# A minibinder for a Gcp-like protein, edit by edit

The starting design is a 90-residue minibinder that rests its third and fourth helices against a mostly helical surface of its target, a Gcp-like domain-containing protein from the Microgenomates group.

Starting design: HPKKKFDADEFGKEAEEVEKKLEKTDDVKEIKKLIDDLFDKFEMTPDQKLHASAVLEIIIFMAYAEGKLTDKVFNAAMNVLKAIENKVRQ

Target: MRLYIDTSDAEKVEVVLKKDSQEIDTKVAKNRYGSQVLLYLITDLLKMNTLEFRDLKEIEVNTGPGSFTGLRVGVSVANALGLALNILVNGKKQEVNLRYT

The two are predicted to dock like this:
Amino acid sequence: MRLYIDTSDAEKVEVVLKKDSQEIDTKVAKNRYGSQVLLYLITDLLKMNTLEFRDLKEIEVNTGPGSFTGLRVGVSVANALGLALNILVNGKKQEVNLRYT
Amino acid sequence: HPKKKFDADEFGKEAEEVEKKLEKTDDVKEIKKLIDDLFDKFEMTPDQKLHASAVLEIIIFMAYAEGKLTDKVFNAAMNVLKAIENKVRQ
Repeated sequence: MRLYIDTSDAEKVEVVLKKDSQEIDTKVAKNRYGSQVLLYLITDLLKMNTLEFRDLKEIEVNTGPGSFTGLRVGVSVANALGLALNILVNGKKQEVNLRYT
Repeated sequence: HPKKKFDADEFGKEAEEVEKKLEKTDDVKEIKKLIDDLFDKFEMTPDQKLHASAVLEIIIFMAYAEGKLTDKVFNAAMNVLKAIENKVRQ
């Protein structure tokens, strides 16, 4: 199972649950620029599909273009998921596009 | 005690240990101290603090979803981490 995170839009946040290339389910919320709001949204999406965080095998995240503040939150959460779950983010083992490495 | 240079893998391991301690307390002061002490161990840039906060939040969310934390403990930990994040954004 893959999770797609899109925080590029200034007004909305989207999280998509995918199996291979097929979208299984989607949640959209108002963009509030916070990691906790995004994590609540992801948790709700997983719960609605009877899944746990550990069922995620890869994270995909929109790295831009778009809202800088929104993208920063999405990328930060995606990289933290990759670390905590020991899974790939955008097909990579290392953090995606952090300026402050 | 001098602070360590931030290492995401090392922080993650220590964050897992903090989460285990959160399972054994309902004292809000102890929860705050555990999280503050964890963050104080590392020399971090503002972006590294945001990353570290997200890592601990995920670990806590996972434990909560597994029924390992009460609502009180979960909400107290989230409030501490929200305060840390708010300071970084100032």

On binder helix 3, I58 sits among target L39, A80, L81 and A84, with binder V55, F61 and M62 extending the nonpolar contact. Binder D47 forms a salt bridge with target R72, while binder E57, M78 and E85 hydrogen-bond to the target's S35 and Q36 region.

All structures and binding outcomes here are computed predictions, not measurements. Each candidate is made from, and compared with, the best design so far, called the working design.

## D9V

Q: Binder D9, on helix 1, only grazes target L83. Does binding get better or worse with D9V?

A: Most likely neither, by the prediction. Valine grazes the same residue, so this position seems too peripheral for the lost charge to matter. D9 stays.

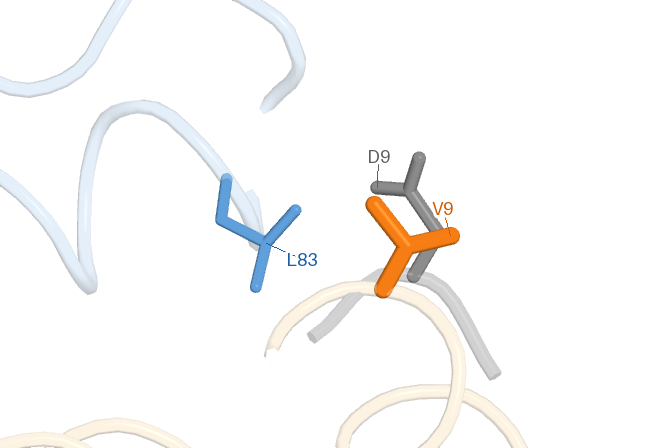
D9V beside target L83, with the old side chain gray, the new one orange and the target blue. Each close-up shows one of several predicted models, with close polar atoms joined by dashes; the description keeps to bonds found in a majority of the models.

## L81D

Q: Binder L81, on helix 4, lightly touches target Q36. How does L81D fare against the working design?

A: It is predicted to fare worse. Aspartate hydrogen-bonds to Q36, but binder E57 loses its own bond to that residue. The two carboxylates may compete for one partner. The leucine stays.

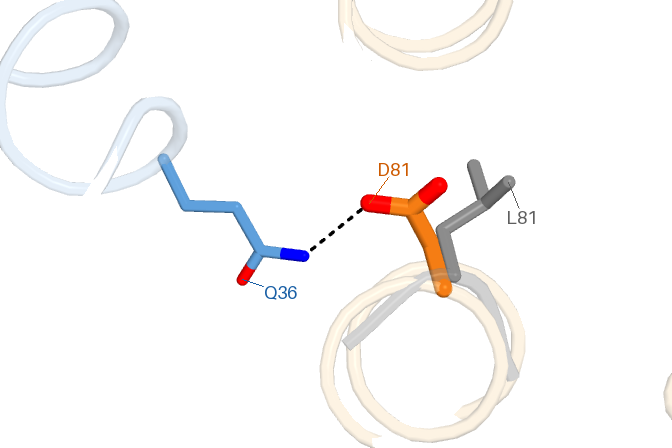
L81D with target Q36.

## I58E

Q: Binder I58, on helix 3, nestles among target L39, A80, L81 and A84. Is binding tighter, looser or the same with I58E?

A: Much looser, as modelled. No reliable bound arrangement emerges, so there are no new contacts to describe. Burying a charge among nonpolar side chains probably costs too much, and the edit is dropped.

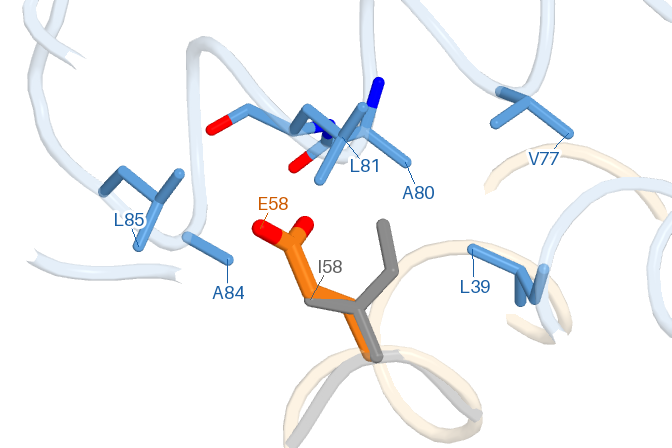
I58E laid onto the earlier design's pose, among target L39, V77, A80, L81, A84 and L85.

## M78T

Q: Binder M78, on helix 4, lies against target Q36 and shares a backbone hydrogen bond with it. Does binding to the target get worse or better with M78T?

A: Far worse, the prediction suggests, and the binder cannot be placed with confidence. Short, beta-branched threonine may lack methionine's reach and suit the helix poorly. M78 stays.

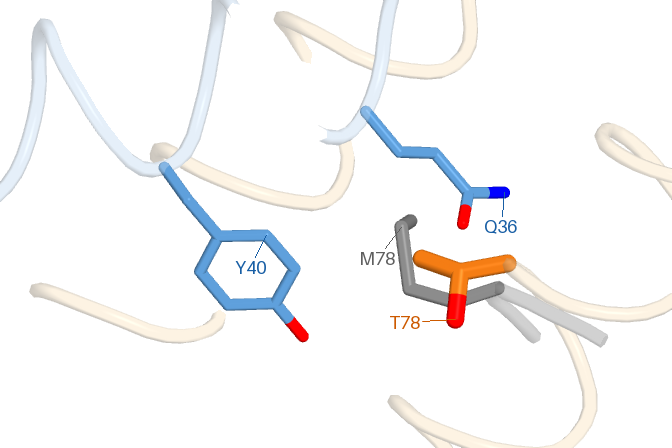
M78T with target Q36 and Y40.

## H51L

Q: Binder H51, on helix 3, rests on target N79 and A80 and hydrogen-bonds to target E95. How does H51L compare?

A: It fares far better in the prediction and becomes the working design. Leucine keeps the N79 and A80 contacts without the hydrogen bond. Elsewhere, binder E85 gains a bond to the backbone of target S35, and binder R89 settles against target Y33. Leucine is probably easier to bury here than polar histidine.

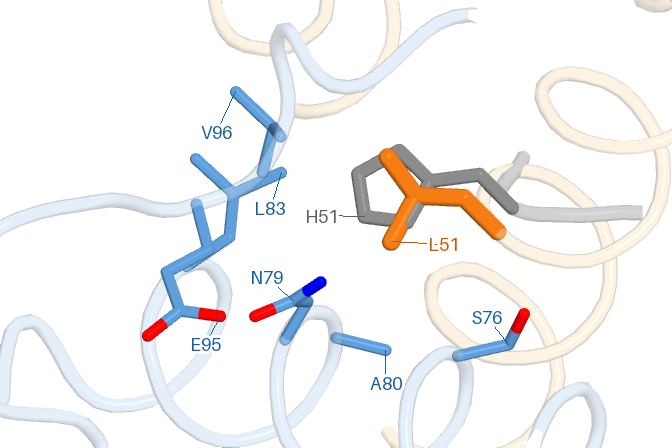
H51L among target S76, N79, A80, L83, E95 and V96.

## Q48Y

Q: Binder Q48, on helix 3, has no lasting contact with the target. What is the verdict on Q48Y: tighter, looser or the same?

A: Predicted binding is much looser, so Q48 stays. Tyrosine finds no steady partner either. Binder L51 gains target L83, but binder A54 leaves target V77, and binder E85 and R89 lose hydrogen bonds to the target backbone at S35 and Y33. The bulky ring may shift the binder, though its own contacts offer no explanation.

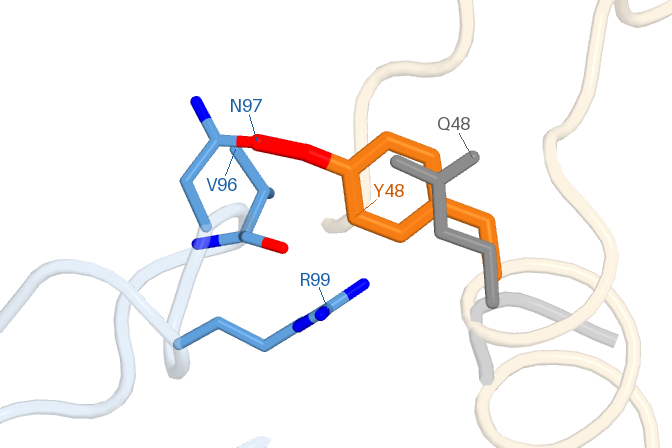
Q48Y with target V96, N97 and R99.

## R89L

Q: Binder R89, on helix 4, leans on target Y33 and hydrogen-bonds to its backbone. Is binding better or worse with R89L?

A: Better, as computed, and the edit joins the working design. Leucine trades those contacts for packing against target V73. An aliphatic side chain may suit this spot better than a positive charge close to target R72.

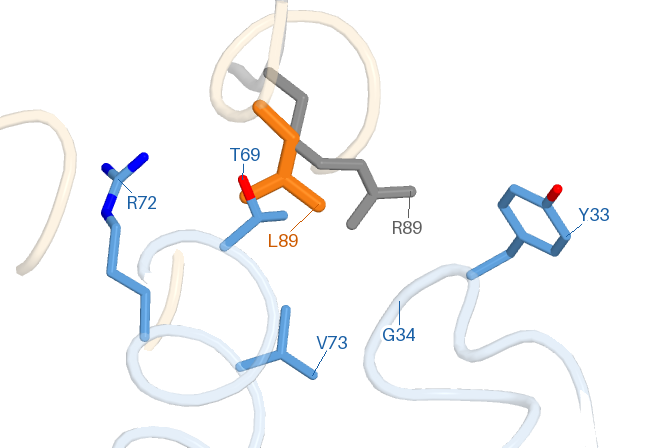
R89L with target Y33, G34, T69, R72 and V73.

## K82Q

Q: Binder K82, on helix 4, brushes target Q36. How does the K82Q candidate fare?

A: About equally, by the prediction. Glutamine sits more closely against Q36, but that contact apparently adds little. K82 stays.

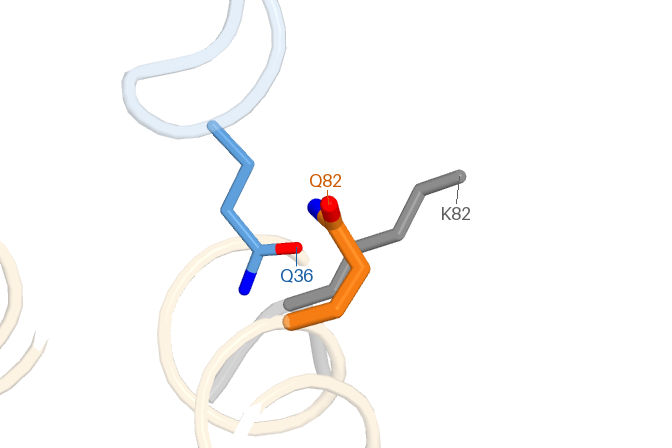
K82Q beside target Q36.

## M62L

Q: Binder M62, on helix 3, spans target F53, R54 and L85. Does M62L bind more tightly, more loosely or the same?

A: More loosely, as modelled. Leucine keeps only F53. Both side chains are nonpolar, so methionine's longer, flexible reach is the likely difference, and M62 is retained.

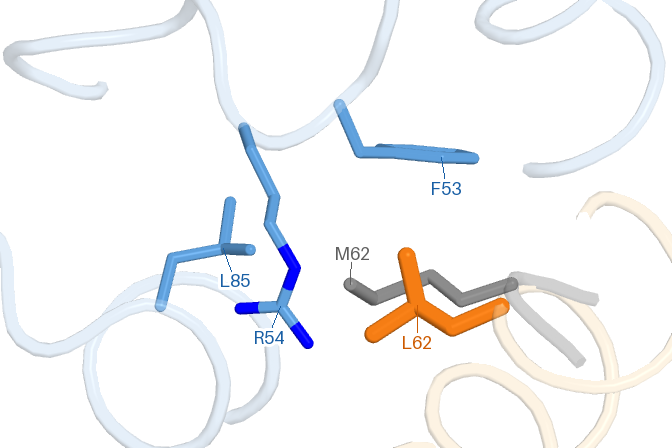
M62L with target F53, R54 and L85.

## F74M

Q: Binder F74, on helix 4, lies against target Y40. Does F74M improve or worsen binding?

A: Neither is expected. Methionine only skims Y40, which suggests that the contact between the aromatic rings contributes little. F74 stays.

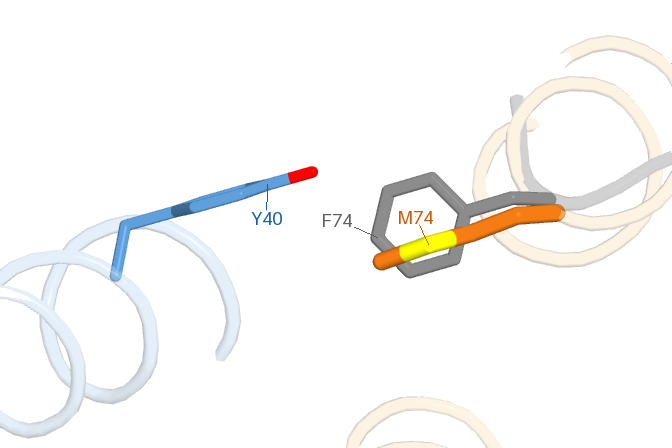
F74M beside target Y40.

## K82E

Q: K82E reverses the charge on the binder lysine that brushes target Q36. How does it compare with the working design?

A: It is predicted to fare about equally and is not kept. Glutamate also makes only glancing contact with Q36. With lysine, glutamine and glutamate all alike, charge seems unimportant here.

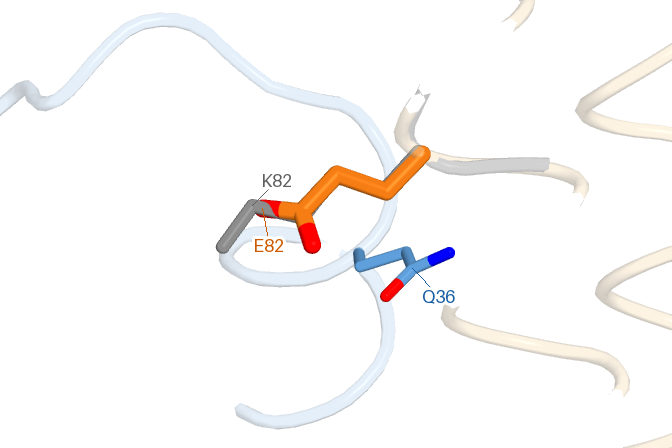
K82E beside target Q36.

## G12K+F61I

Q: Binder G12, on helix 1, makes no regular target contact, while binder F61, on helix 3, now rests on target L39 and Y40. Is G12K+F61I tighter, looser or the same?

A: Tighter, in the prediction, and both edits are carried forward. K12 lies along target L83 and A84 and hydrogen-bonds to their backbone, while I61 meets target L39 and F53. Binder M78 gains target Y40 and binder K82 closes on target Q36, though binder V55 loses target L83. Lysine may widen the interface and isoleucine may fit the nonpolar patch more snugly, but neither is tried alone, so neither can take the credit.

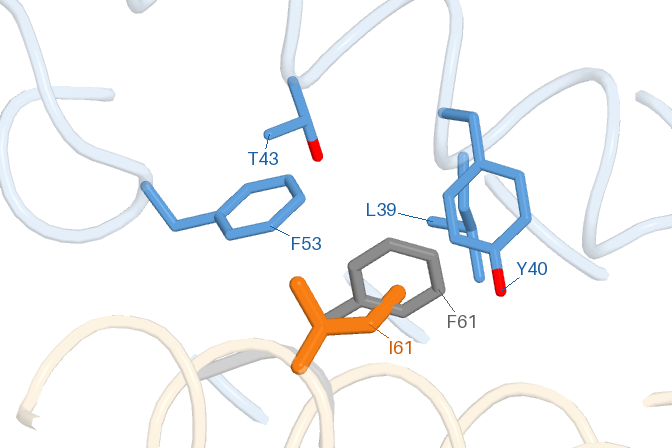
F61I among target L39, Y40, T43 and F53.

## I58L+E85R

Q: Binder I58 contacts target L39, A80, L81 and A84. Binder E85, on helix 4, lies against target G34 and S35, hydrogen-bonding to the serine's side chain and backbone. Does binding get worse or better with I58L+E85R?

A: Far worse, as computed, and both edits are dropped. L58 contacts only target F53 and L81. R85 still touches and bonds to S35 but loses the backbone bond and G34. Binder L89 gains target T69, while binder I61, M62 and K82 lose their packing with target F53, L85 and Q36, respectively. Altered branching, reversed charge or both may unseat the interface.

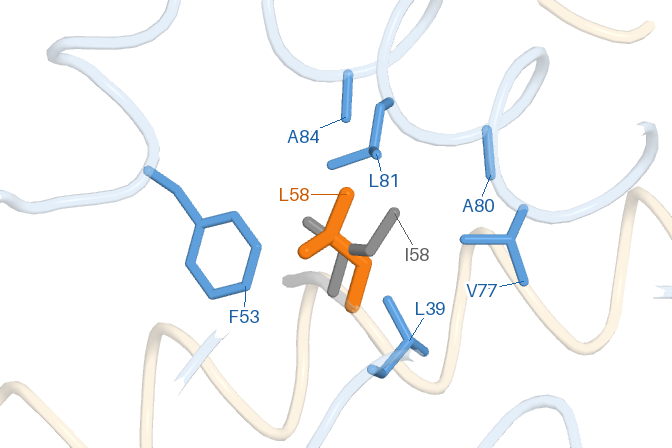
I58L among target L39, F53, V77, A80, L81 and A84.

## V88N+L89V

Q: On binder helix 4, V88 grazes target R72 and L89 rests on target V73. How does V88N+L89V fare?

A: About equally, as modelled, so the working design stands. Both new side chains merely brush R72, and binder L50 gains target S76. Close contact with V73 seems dispensable, although the paired changes could offset each other.

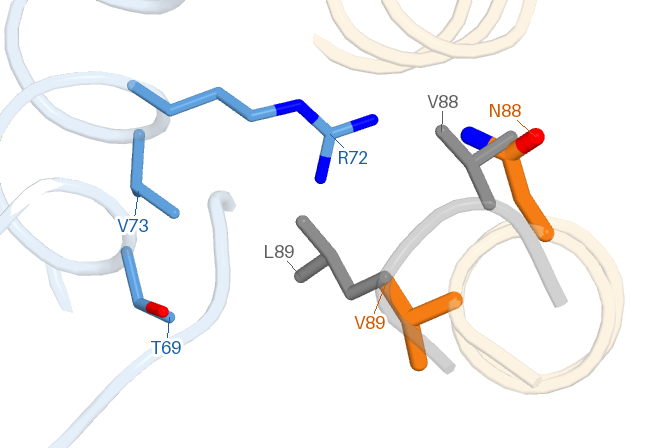
V88N+L89V with target T69, R72 and V73.

## P46V

Q: Binder P46, on helix 3, just reaches target R72. Is the verdict on P46V tighter, looser or the same?

A: About the same predicted binding. Valine makes fuller contact with R72, but packing against a flexible, charged side chain probably earns little. P46 stays.

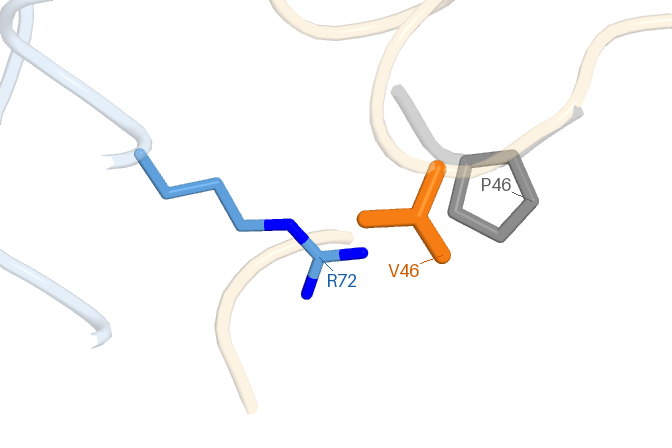
P46V beside target R72.

## L89I

Q: Binder L89 sits against target V73. Does binding to the target get worse or better with L89I?

A: Most likely neither, by the prediction, and L89 stays. Isoleucine lightly touches target Y33, T69, R72 and V73, and binder K82 eases off target Q36. The earlier gain at position 89 may therefore owe more to replacing arginine than to an exact fit.

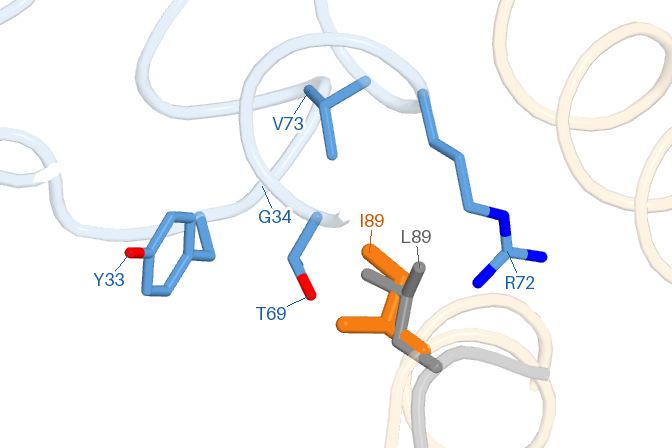
L89I with target Y33, G34, T69, R72 and V73.

## The resulting design

The best design overall carries G12K+H51L+F61I+R89L. It is predicted to bind far better than the start, and its interface is modelled with confidence.

Final sequence: HPKKKFDADEFKKEAEEVEKKLEKTDDVKEIKKLIDDLFDKFEMTPDQKLLASAVLEIIIIMAYAEGKLTDKVFNAAMNVLKAIENKVLQ

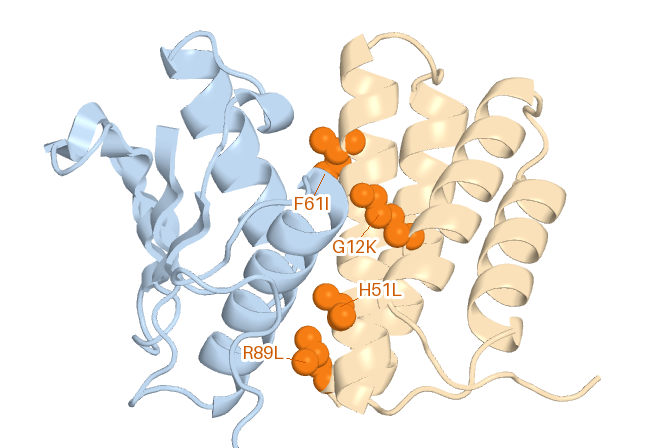
The whole final complex, with the target pale blue, the binder pale orange and the side chains that differ from the start as orange spheres.

## What this target wants from a binder

The predictions favor a nonpolar face on binder helix 3: leucine at 51 against target N79 and A80, isoleucine at 58 among target L39, A80, L81 and A84, and a long methionine at 62 reaching target F53, R54 and L85. They also favor binder K12 and I61, taken together. On helix 4, they prefer methionine at 78 beside target Q36 and Y40, and an aliphatic residue over arginine at 89.

Polar contacts persist around this core: binder D47 with target R72, binder E57 with target S35 and Q36, and binder E85 with target S35. None of these binder residues is edited alone, so their individual worth is uncertain. Binder positions 9, 46, 74, 82 and 88 tolerate the substitutions tried without evident benefit.

In the binder, the predictions argue against a buried charge at 58, an acid at 81, threonine at 78, leucine at 62 and the I58L+E85R pair. They also disfavor tyrosine at 48, even though that position makes no lasting contact with the target.